Side-chain variants of a helical minibinder against a bacterial ferredoxin

The target was a cysteine-rich bacterial protein annotated as a ferredoxin, with the sequence: MAHHTSRHGMDDQMADAIAVVNECHDTCLTTISYCLEHGGEHAKAEHIRLMLDCVDICRTAAAFMLRDSALEGRVCAVCAEVCDACAADCERFTGDERMQACAEVCRRCAESCRQMAASAA

Its binding site comprised neighboring helical surfaces and a short glycine-containing loop. The starting binder was a 92-residue helical minibinder with the sequence: SREEQRRREEEAMTDDELDEQIAVGEGVAQKFADDLAERALRAKQPGSRRDKRRNRRLTRRYRRIVRGARRFVAALRRVRDRRRRTGKSVTA

Co-folded model of the target and the binder:
């Protein structure tokens, strides 16, 4: 074993980003179920579309990062924008702990995606 | 009750809102039903224990979404079908 443990800064950053993007994907999936079962404002079309966009972009961003795609930075930039919009939309549901928890995950995901986008620039 | 509140919200929707919400629910159901077919194909491929557990988890979540979306659509279709039978419209 080498005595010099190198930090793979980009590899570590990417691994962290993939983990949080997958968490956001999974959280948005379960939150869509919750919203459709709740009905009312939770099931409004524009809200559900934004959550679907978040699910799709997170899946795509994770796939691009896993393949080390040349365009992963640009995909992560879009992912950050979608996750921020999704978080803001979820935050509107004050007093709903499920929606606030989803927003928190989306905020962490957006921040991680911004860092990935900046590193690739 | 939450169930009574939901029913009141559904019955208060305009005809245009009903159509839009039904279309969204139908799209959700179709999207995740298609993804379930892909997940079934992935389940036949070799993978680590972690990969297999993740695939089963996602499959359960997708099934729940499809069921939820179909129930949501069914509830709204009942309102729309009743309005069509009685000639009663709800407009903005």
């Amino acid at each position: 074993m080498a005595h010099h443990t190198s930090r793979h800064g980009m590899d570590d950053q990417m691994a962290d980003a993939i983990a949080v993007v997958n968490e956001c994907h999974d959280t948005c999936l379960t939150t869509i179920s919750y919203c459709l079962e709740h009905g009312g404002e939770h099931a409004k079309a524009e809200h559900i579309r934004l959550m679907l966009d978040c699910v799709d972009i997170c899946r795509t961003a994770a796939a691009f990062m896993l393949r080390d795609s040349a365009l992963e930075g640009r995909v992560c930039a879009v992912c950050a924008e979608v996750c921020d919009a999704c978080a803001a939309d979820c935050e509107r549901f004050t007093g709903d702990e499920r929606m606030q928890a989803c927003a928190e995950v989306c905020r962490r995901c957006a921040e991680s995606c911004r860092q990935m986008a900046a590193s690739a620039a | 009750s939450r169930e009574e509140q939901r029913r009141r919200e559904e019955e208060a929707m305009t005809d245009d809102e009903l159509d839009e919400q039904i279309a969204v629910g139908e799209g959700v159901a179709q999207k995740f039903a298609d993804d379930l077919a892909e997940r079934a194909l992935r389940a036949k491929q070799p993978g680590s224990r972690r990969d297999k557990r993740r695939n089963r988890r996602l499959t359960r979540r997708y099934r729940r979404i499809v069921r939820g979306a179909r129930r949501f659509v069914a509830a709204l279709r009942r309102v729309r079908d009743r309005r069509r039978r009685t000639g009663k419209s709800v407009t903005a």

All structures and binding effects described here were computed, and would need to be confirmed by experiment.

In the starting complex, the binder's second and third helices covered a nonpolar stretch of the target that included Leu29, Leu36, Ala45, Ile48 and Leu52. Around it they formed salt bridges with target Asp26, Glu37, Arg49 and Asp56, while the first helix reached target Glu37 and His38. Each design was made from the best one so far, the incumbent, and compared with it.

The first design put tryptophan in place of Val24 and isoleucine in place of Phe32, both in the binder's second helix, and likely lost heavily on binding against the start. Tryptophan lay against target Ala45 and Ile48, as valine had. Phenylalanine, however, had covered target Leu29 and Leu52, whereas isoleucine only grazed Leu52. Binder Glu20 also lost its salt bridge to target Arg49. Either added bulk at one position or lost coverage at the other could have been responsible.

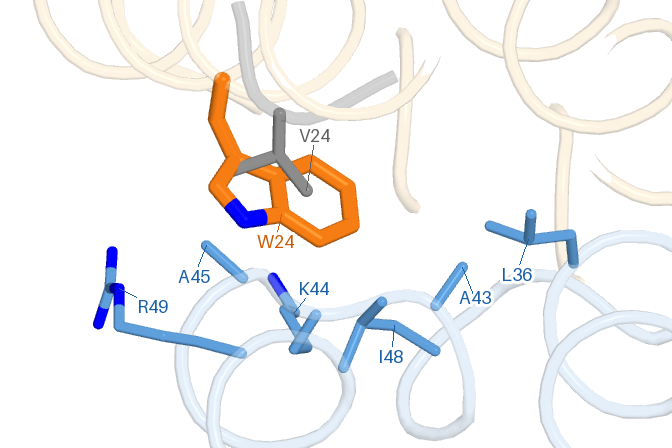
Tryptophan (orange) in place of binder Val24 (gray), with target residues including Ala45, Ile48 and Arg49 in blue. The close-ups each come from a single predicted structure, whose polar contacts are dashed; the text goes by what most predictions agree on, which may be fewer bonds.

With isoleucine in place of Ala69 in its third helix, the binder was predicted to be a looser partner. Neither residue made more than glancing contact with target Leu36. The binder shifted, gaining contacts through its second helix but losing those of Arg2 and Arg6 with target His38. The larger, branched side chain may have altered how the helices sat without adding useful packing of its own.

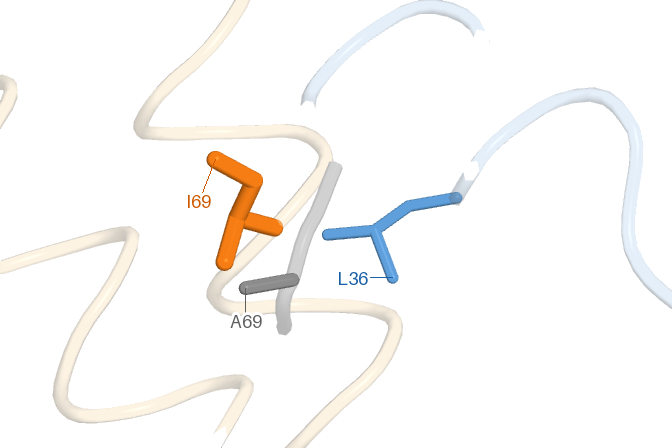
Isoleucine in place of binder Ala69, beside target Leu36.

Threonine in place of Lys31 and isoleucine in place of Asp35, in the binder's second helix, seemed in the model to disfavor complex formation. Threonine kept the lysine's contact with target Leu52 but not its salt bridge to Asp56. Isoleucine reached target Leu29, where aspartate had only brushed Arg59. The binder again shifted and lost first-helix contacts, and the new packing apparently did not compensate.

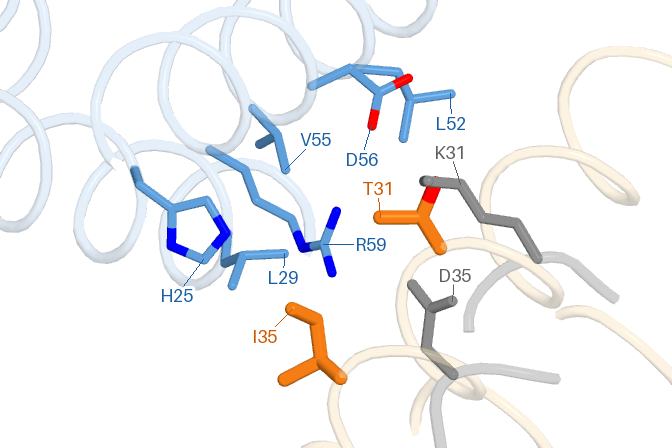
Threonine and isoleucine in place of binder Lys31 and Asp35, with target Leu29, Leu52, Asp56 and Arg59.

Against the incumbent, still the starting binder, methionine in place of Arg6 in the first helix was predicted to tie on binding. Arginine had formed hydrogen bonds to the backbone of target Glu37 and His38, which methionine scarcely reached. Those bonds therefore seemed to contribute little, perhaps because water could satisfy the same groups.

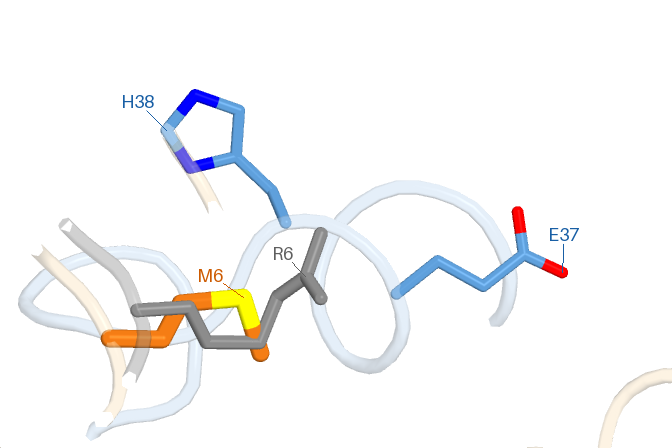
Methionine in place of binder Arg6, near target Glu37 and His38.

Histidine in place of Arg61 and leucine in place of Arg64, in the third helix, were expected to make the binder a looser partner. The arginines had paired with target Asp26 and Glu37, respectively. Histidine retained only a contact with target Thr30, and leucine just skimmed Ser33. Although binder Arg57 took up a bridge to target Asp26, removing positive charge opposite this acidic edge was the probable cost.

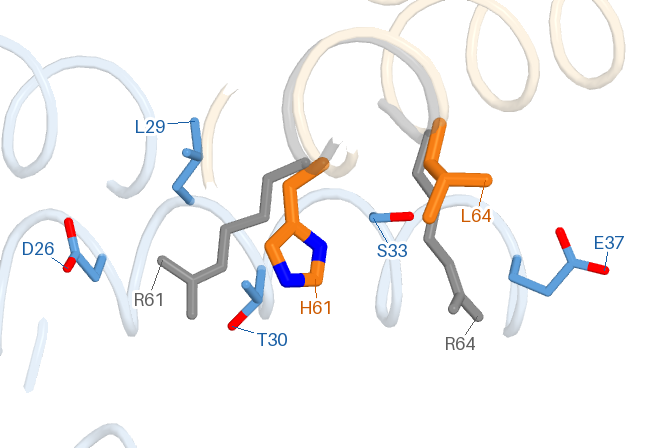
Histidine and leucine in place of binder Arg61 and Arg64, with target Asp26, Thr30, Ser33 and Glu37.

Phenylalanine in place of Met13, in the loop after the binder's first helix, together with glutamate in place of Lys31, was predicted to favor complex formation. Methionine had made no lasting contact, whereas the ring rested on target Gly40 and Lys44. Glutamate gave up the lysine's contacts with target Leu52 and Asp56, but also removed a positive charge from beside target Arg59.

Elsewhere, binder Glu9 gained a hydrogen bond to the backbone of target Glu41, while binder Arg6 traded its backbone bonds for contact with target Gly39. A flat ring suits the exposed backbone of a glycine, but neither swap was tested alone, so the credit could not be divided. Both were carried forward in the new incumbent.

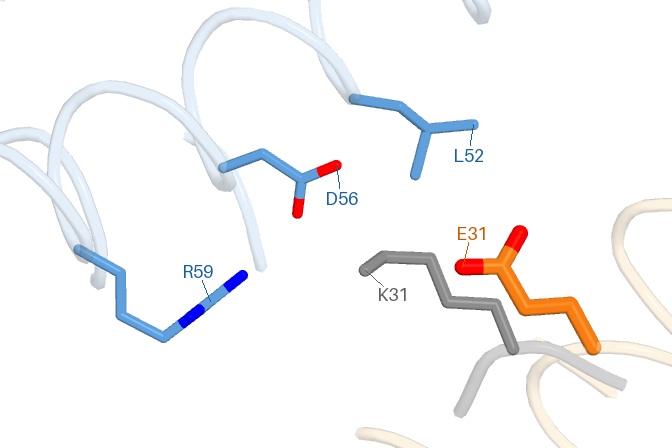
Glutamate in place of binder Lys31, with target Leu52, Asp56 and Arg59.

Against this incumbent, asparagine in place of Arg2 in the first helix and tryptophan in place of Glu17 in the second lost by a wide margin on predicted binding. Arginine had leaned on target His38, and glutamate had paired with target Lys44. The variant could not be placed reliably on the target, so no new contacts were available to explain the loss.

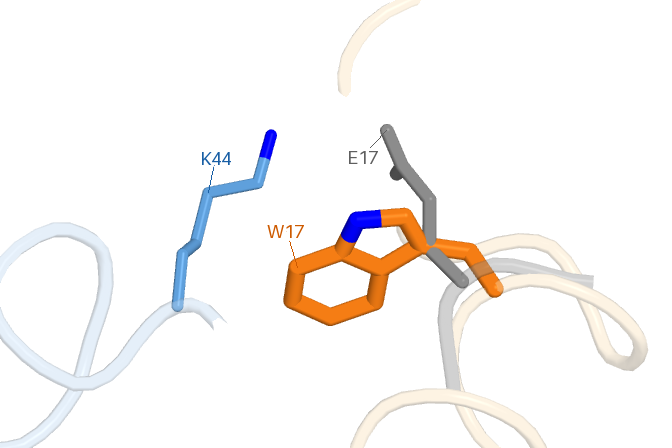
Tryptophan in place of binder Glu17, overlaid on the earlier design's pose near target Lys44.

With glycine in place of binder Arg64, the target was expected to find a looser partner. Arginine had lain along target Ser33 and Glu37 and formed a salt bridge with the latter, while glycine hardly met Ser33. This single swap supported a role for the arginine, although glycine may also have destabilized the helix.

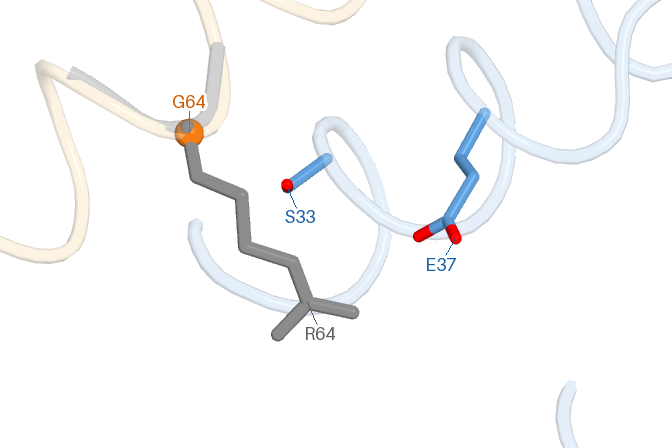
Glycine in place of binder Arg64, opposite target Ser33 and Glu37.

Arginine in place of Glu9 in the first helix and methionine in place of Leu58 in the third strongly disfavored complex formation in the model. Glutamate had bonded to the backbone of target Glu41, whereas arginine bonded to that of His38, and binder Glu10 lost its bond to target Gly40. Position 58 stayed at the margin of the interface with either residue. The contacts pointed to a disturbed fit along the target loop, though an effect of the methionine could not be excluded.

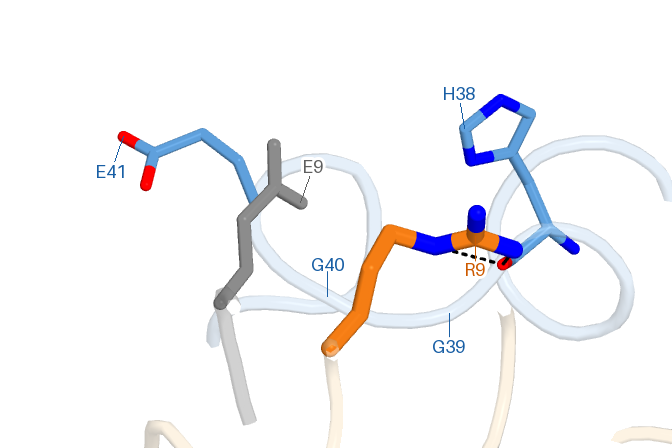
Arginine in place of binder Glu9, with target His38, Gly39, Gly40 and Glu41.

Leucine in place of Gln21, in the binder's second helix, was predicted to lose heavily on binding. Glutamine had fitted against target Lys44 and Ala45 and formed a hydrogen bond to the Ala45 backbone. Leucine made only slight contact with Ala45, and the binder adopted a different pose. Since a leucine side chain cannot form hydrogen bonds, the result suggested that this polar contact helped to position the binder.

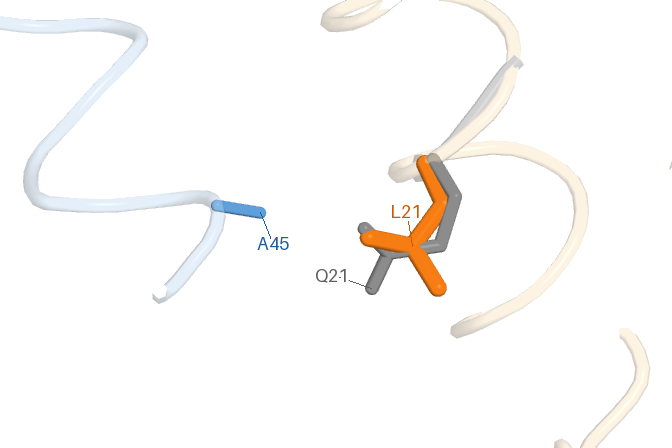
Leucine in place of binder Gln21 near target Ala45, with the old binder overlaid on the new pose.

Isoleucine in place of Val28, also in the second helix, left the modelled binder an essentially unchanged partner. The extra carbon turned marginal contacts with target Ile48 and Leu52 into closer packing, but this brought no evident benefit, and valine was retained.

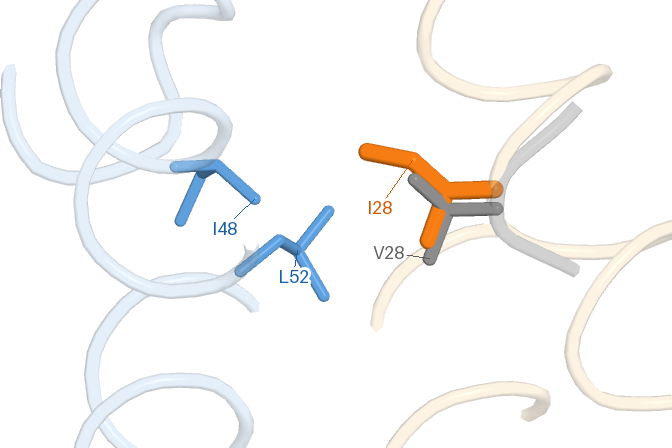
Isoleucine in place of binder Val28, with target Ile48 and Leu52.

Relative to the incumbent, tryptophan in place of Val24 and glutamate in place of Ile65 were predicted to disfavor complex formation sharply. Valine had touched target Ala45, and isoleucine, in the third helix, had sat among target Leu29, Ile32 and Ser33. No dependable arrangement of the complex emerged. Burying a charge on that largely nonpolar patch would probably be costly, but the tryptophan had also featured in an earlier large loss, so either swap could have been the cause.

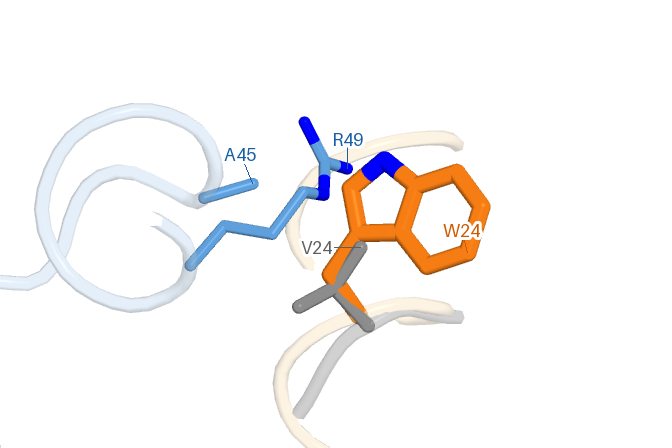
Tryptophan in place of binder Val24, overlaid on the earlier design's pose near target Ala45 and Arg49.

Glycine in place of binder Glu17 lost to the incumbent on computed binding. The salt bridge to target Lys44 disappeared, the binder shifted, and its first helix lost contacts with target His38, Gly39 and Glu41. Both the missing charge and greater flexibility near the start of the second helix may have contributed.

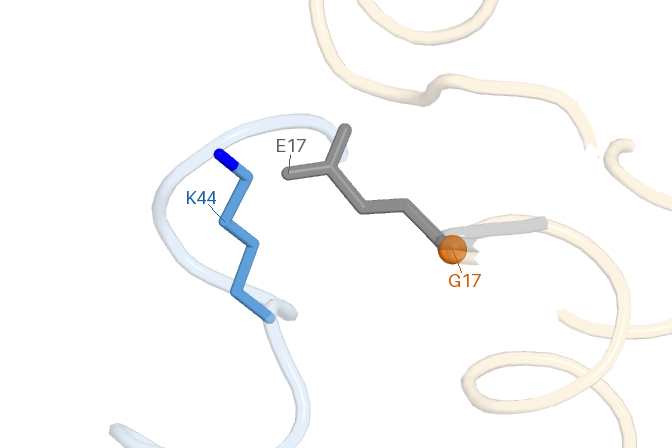
Glycine in place of binder Glu17, near target Lys44.

With threonine in place of Arg6 and tyrosine in place of Phe13, the binder was expected to hold the target about as tightly as before. Threonine kept the contact with target Gly39 and added a hydrogen bond to the His38 backbone. Tyrosine exchanged the ring's packing for a bond to the backbone of target Gly40. The bridge from binder Glu17 to target Lys44 was lost, suggesting that it was dispensable or that the new bonds offset it. Neither swap was kept.

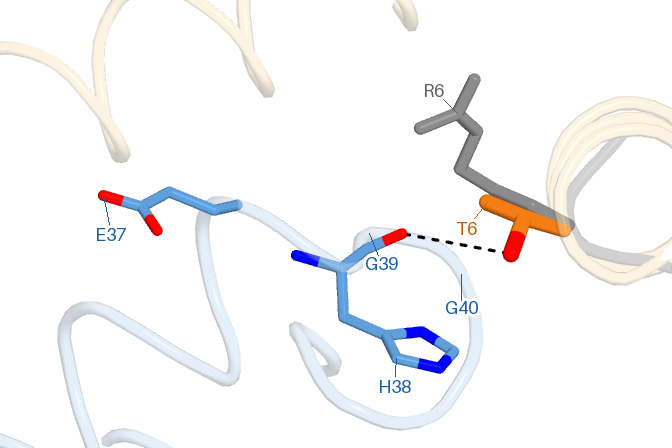
Threonine in place of binder Arg6, with target Glu37, His38, Gly39 and Gly40.

Methionine in place of Phe72, in the third helix, seemed from the prediction to disfavor complex formation. The ring had rested on target Gly39 and Ala43, whereas methionine lay against Leu36. A broad, rigid side chain probably covered those small residues better than a flexible one, and a new bond from binder Gln21 to the backbone of target Ala43 did not make up the difference.

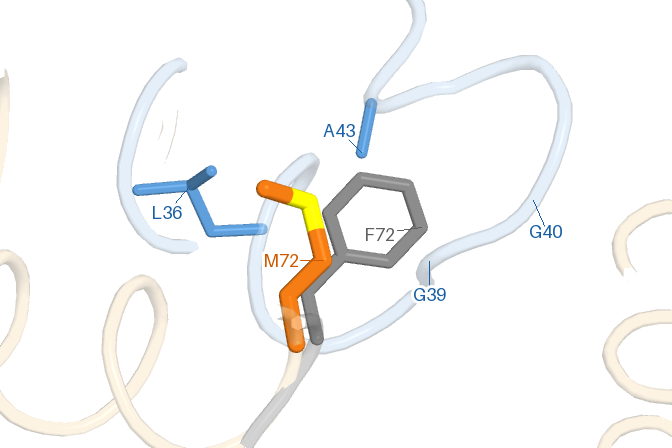
Methionine in place of binder Phe72, with target Leu36, Gly39, Gly40 and Ala43.

Against the incumbent, glutamate in place of binder Gln21 gave a predicted tie and was not carried forward. It preserved both the packing against target Lys44 and Ala45 and the hydrogen bond to the Ala45 backbone. Set beside the leucine variant, this implied that a hydrogen-bond acceptor mattered more here than whether the side chain was neutral or acidic.

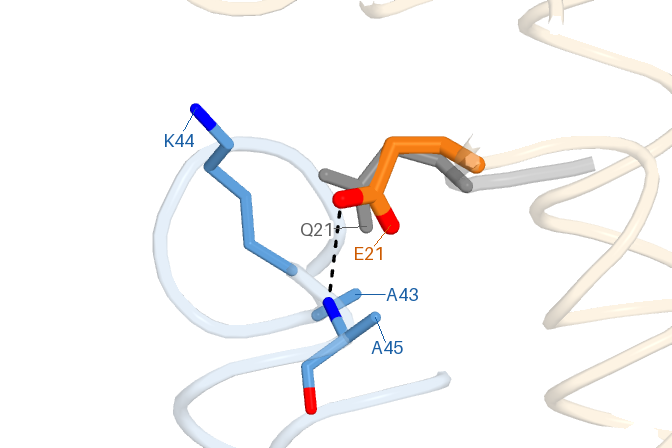
Glutamate in place of binder Gln21, with target Ala43, Lys44 and Ala45.

With asparagine in place of Gln21, the binder was predicted to be a tighter partner, and this design became the incumbent. Like glutamine, asparagine lay against target Lys44 and Ala45 and bonded to the Ala45 backbone, so the contacts did not explain the gain. The shorter amide may have given up less freedom of movement in making the same bond.

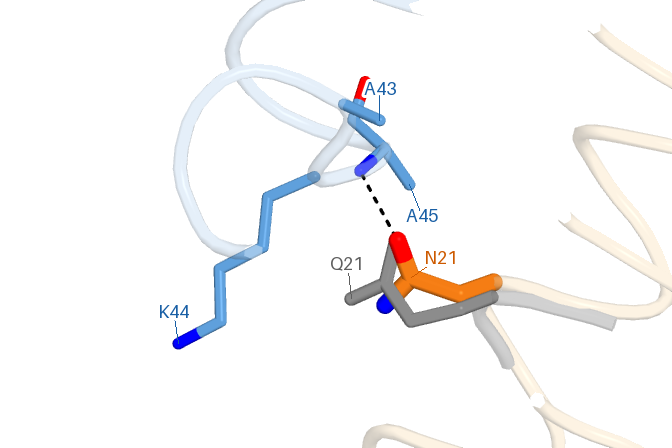
Asparagine in place of binder Gln21, with target Ala43, Lys44 and Ala45.

The best design overall thus carried phenylalanine in place of Met13, asparagine in place of Gln21 and glutamate in place of Lys31. It ranked far above the start in predicted binding, and its interface was modelled with confidence. Its sequence was: SREEQRRREEEAFTDDELDENIAVGEGVAQEFADDLAERALRAKQPGSRRDKRRNRRLTRRYRRIVRGARRFVAALRRVRDRRRRTGKSVTA

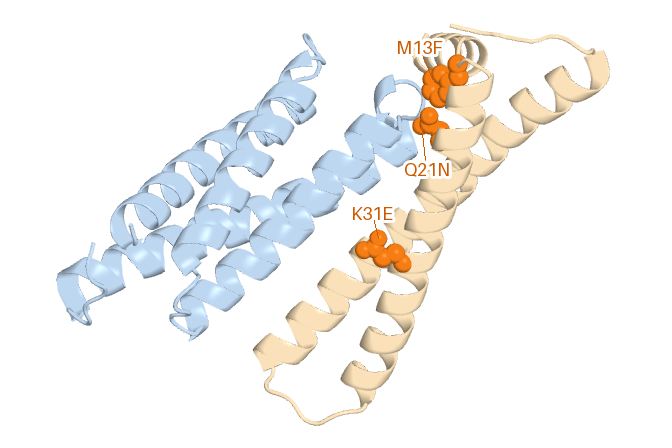
The final complex, with the target in pale blue, the binder in pale orange and the side chains that differ from the start as orange spheres.

Taken together, the predictions favored a nonpolar center, with binder Phe32, Tyr62 and Ile65 gathered around target Leu29, a compact Val24 against target Ala45, and an aromatic Phe72 over target Gly39 and Ala43. At binder position 21 they favored a polar side chain able to bond to the backbone of target Ala45, with asparagine ahead of glutamine and glutamate. Along the target loop, the preferred arrangement had binder Glu9 and Glu10 bonding to backbone and an aromatic residue at position 13, whose benefit was seen only together with Glu31. At the edges, binder Arg64, Glu17 and Glu20 met opposite charges on target Glu37, Lys44 and Arg49, respectively.

The predictions tolerated the swaps tried at binder positions 6 and 28, but went against leucine at 21, glycine at 17 or 64, isoleucine at 69 and methionine at 72. On the weaker evidence of paired swaps, they also discouraged tryptophan at 17 or 24, a smaller residue at 32, a charge at 65 and a reversed charge at 9. Added nonpolar bulk was not in itself enough, and the favored side chains were those that matched the size and polarity of the surface opposite them.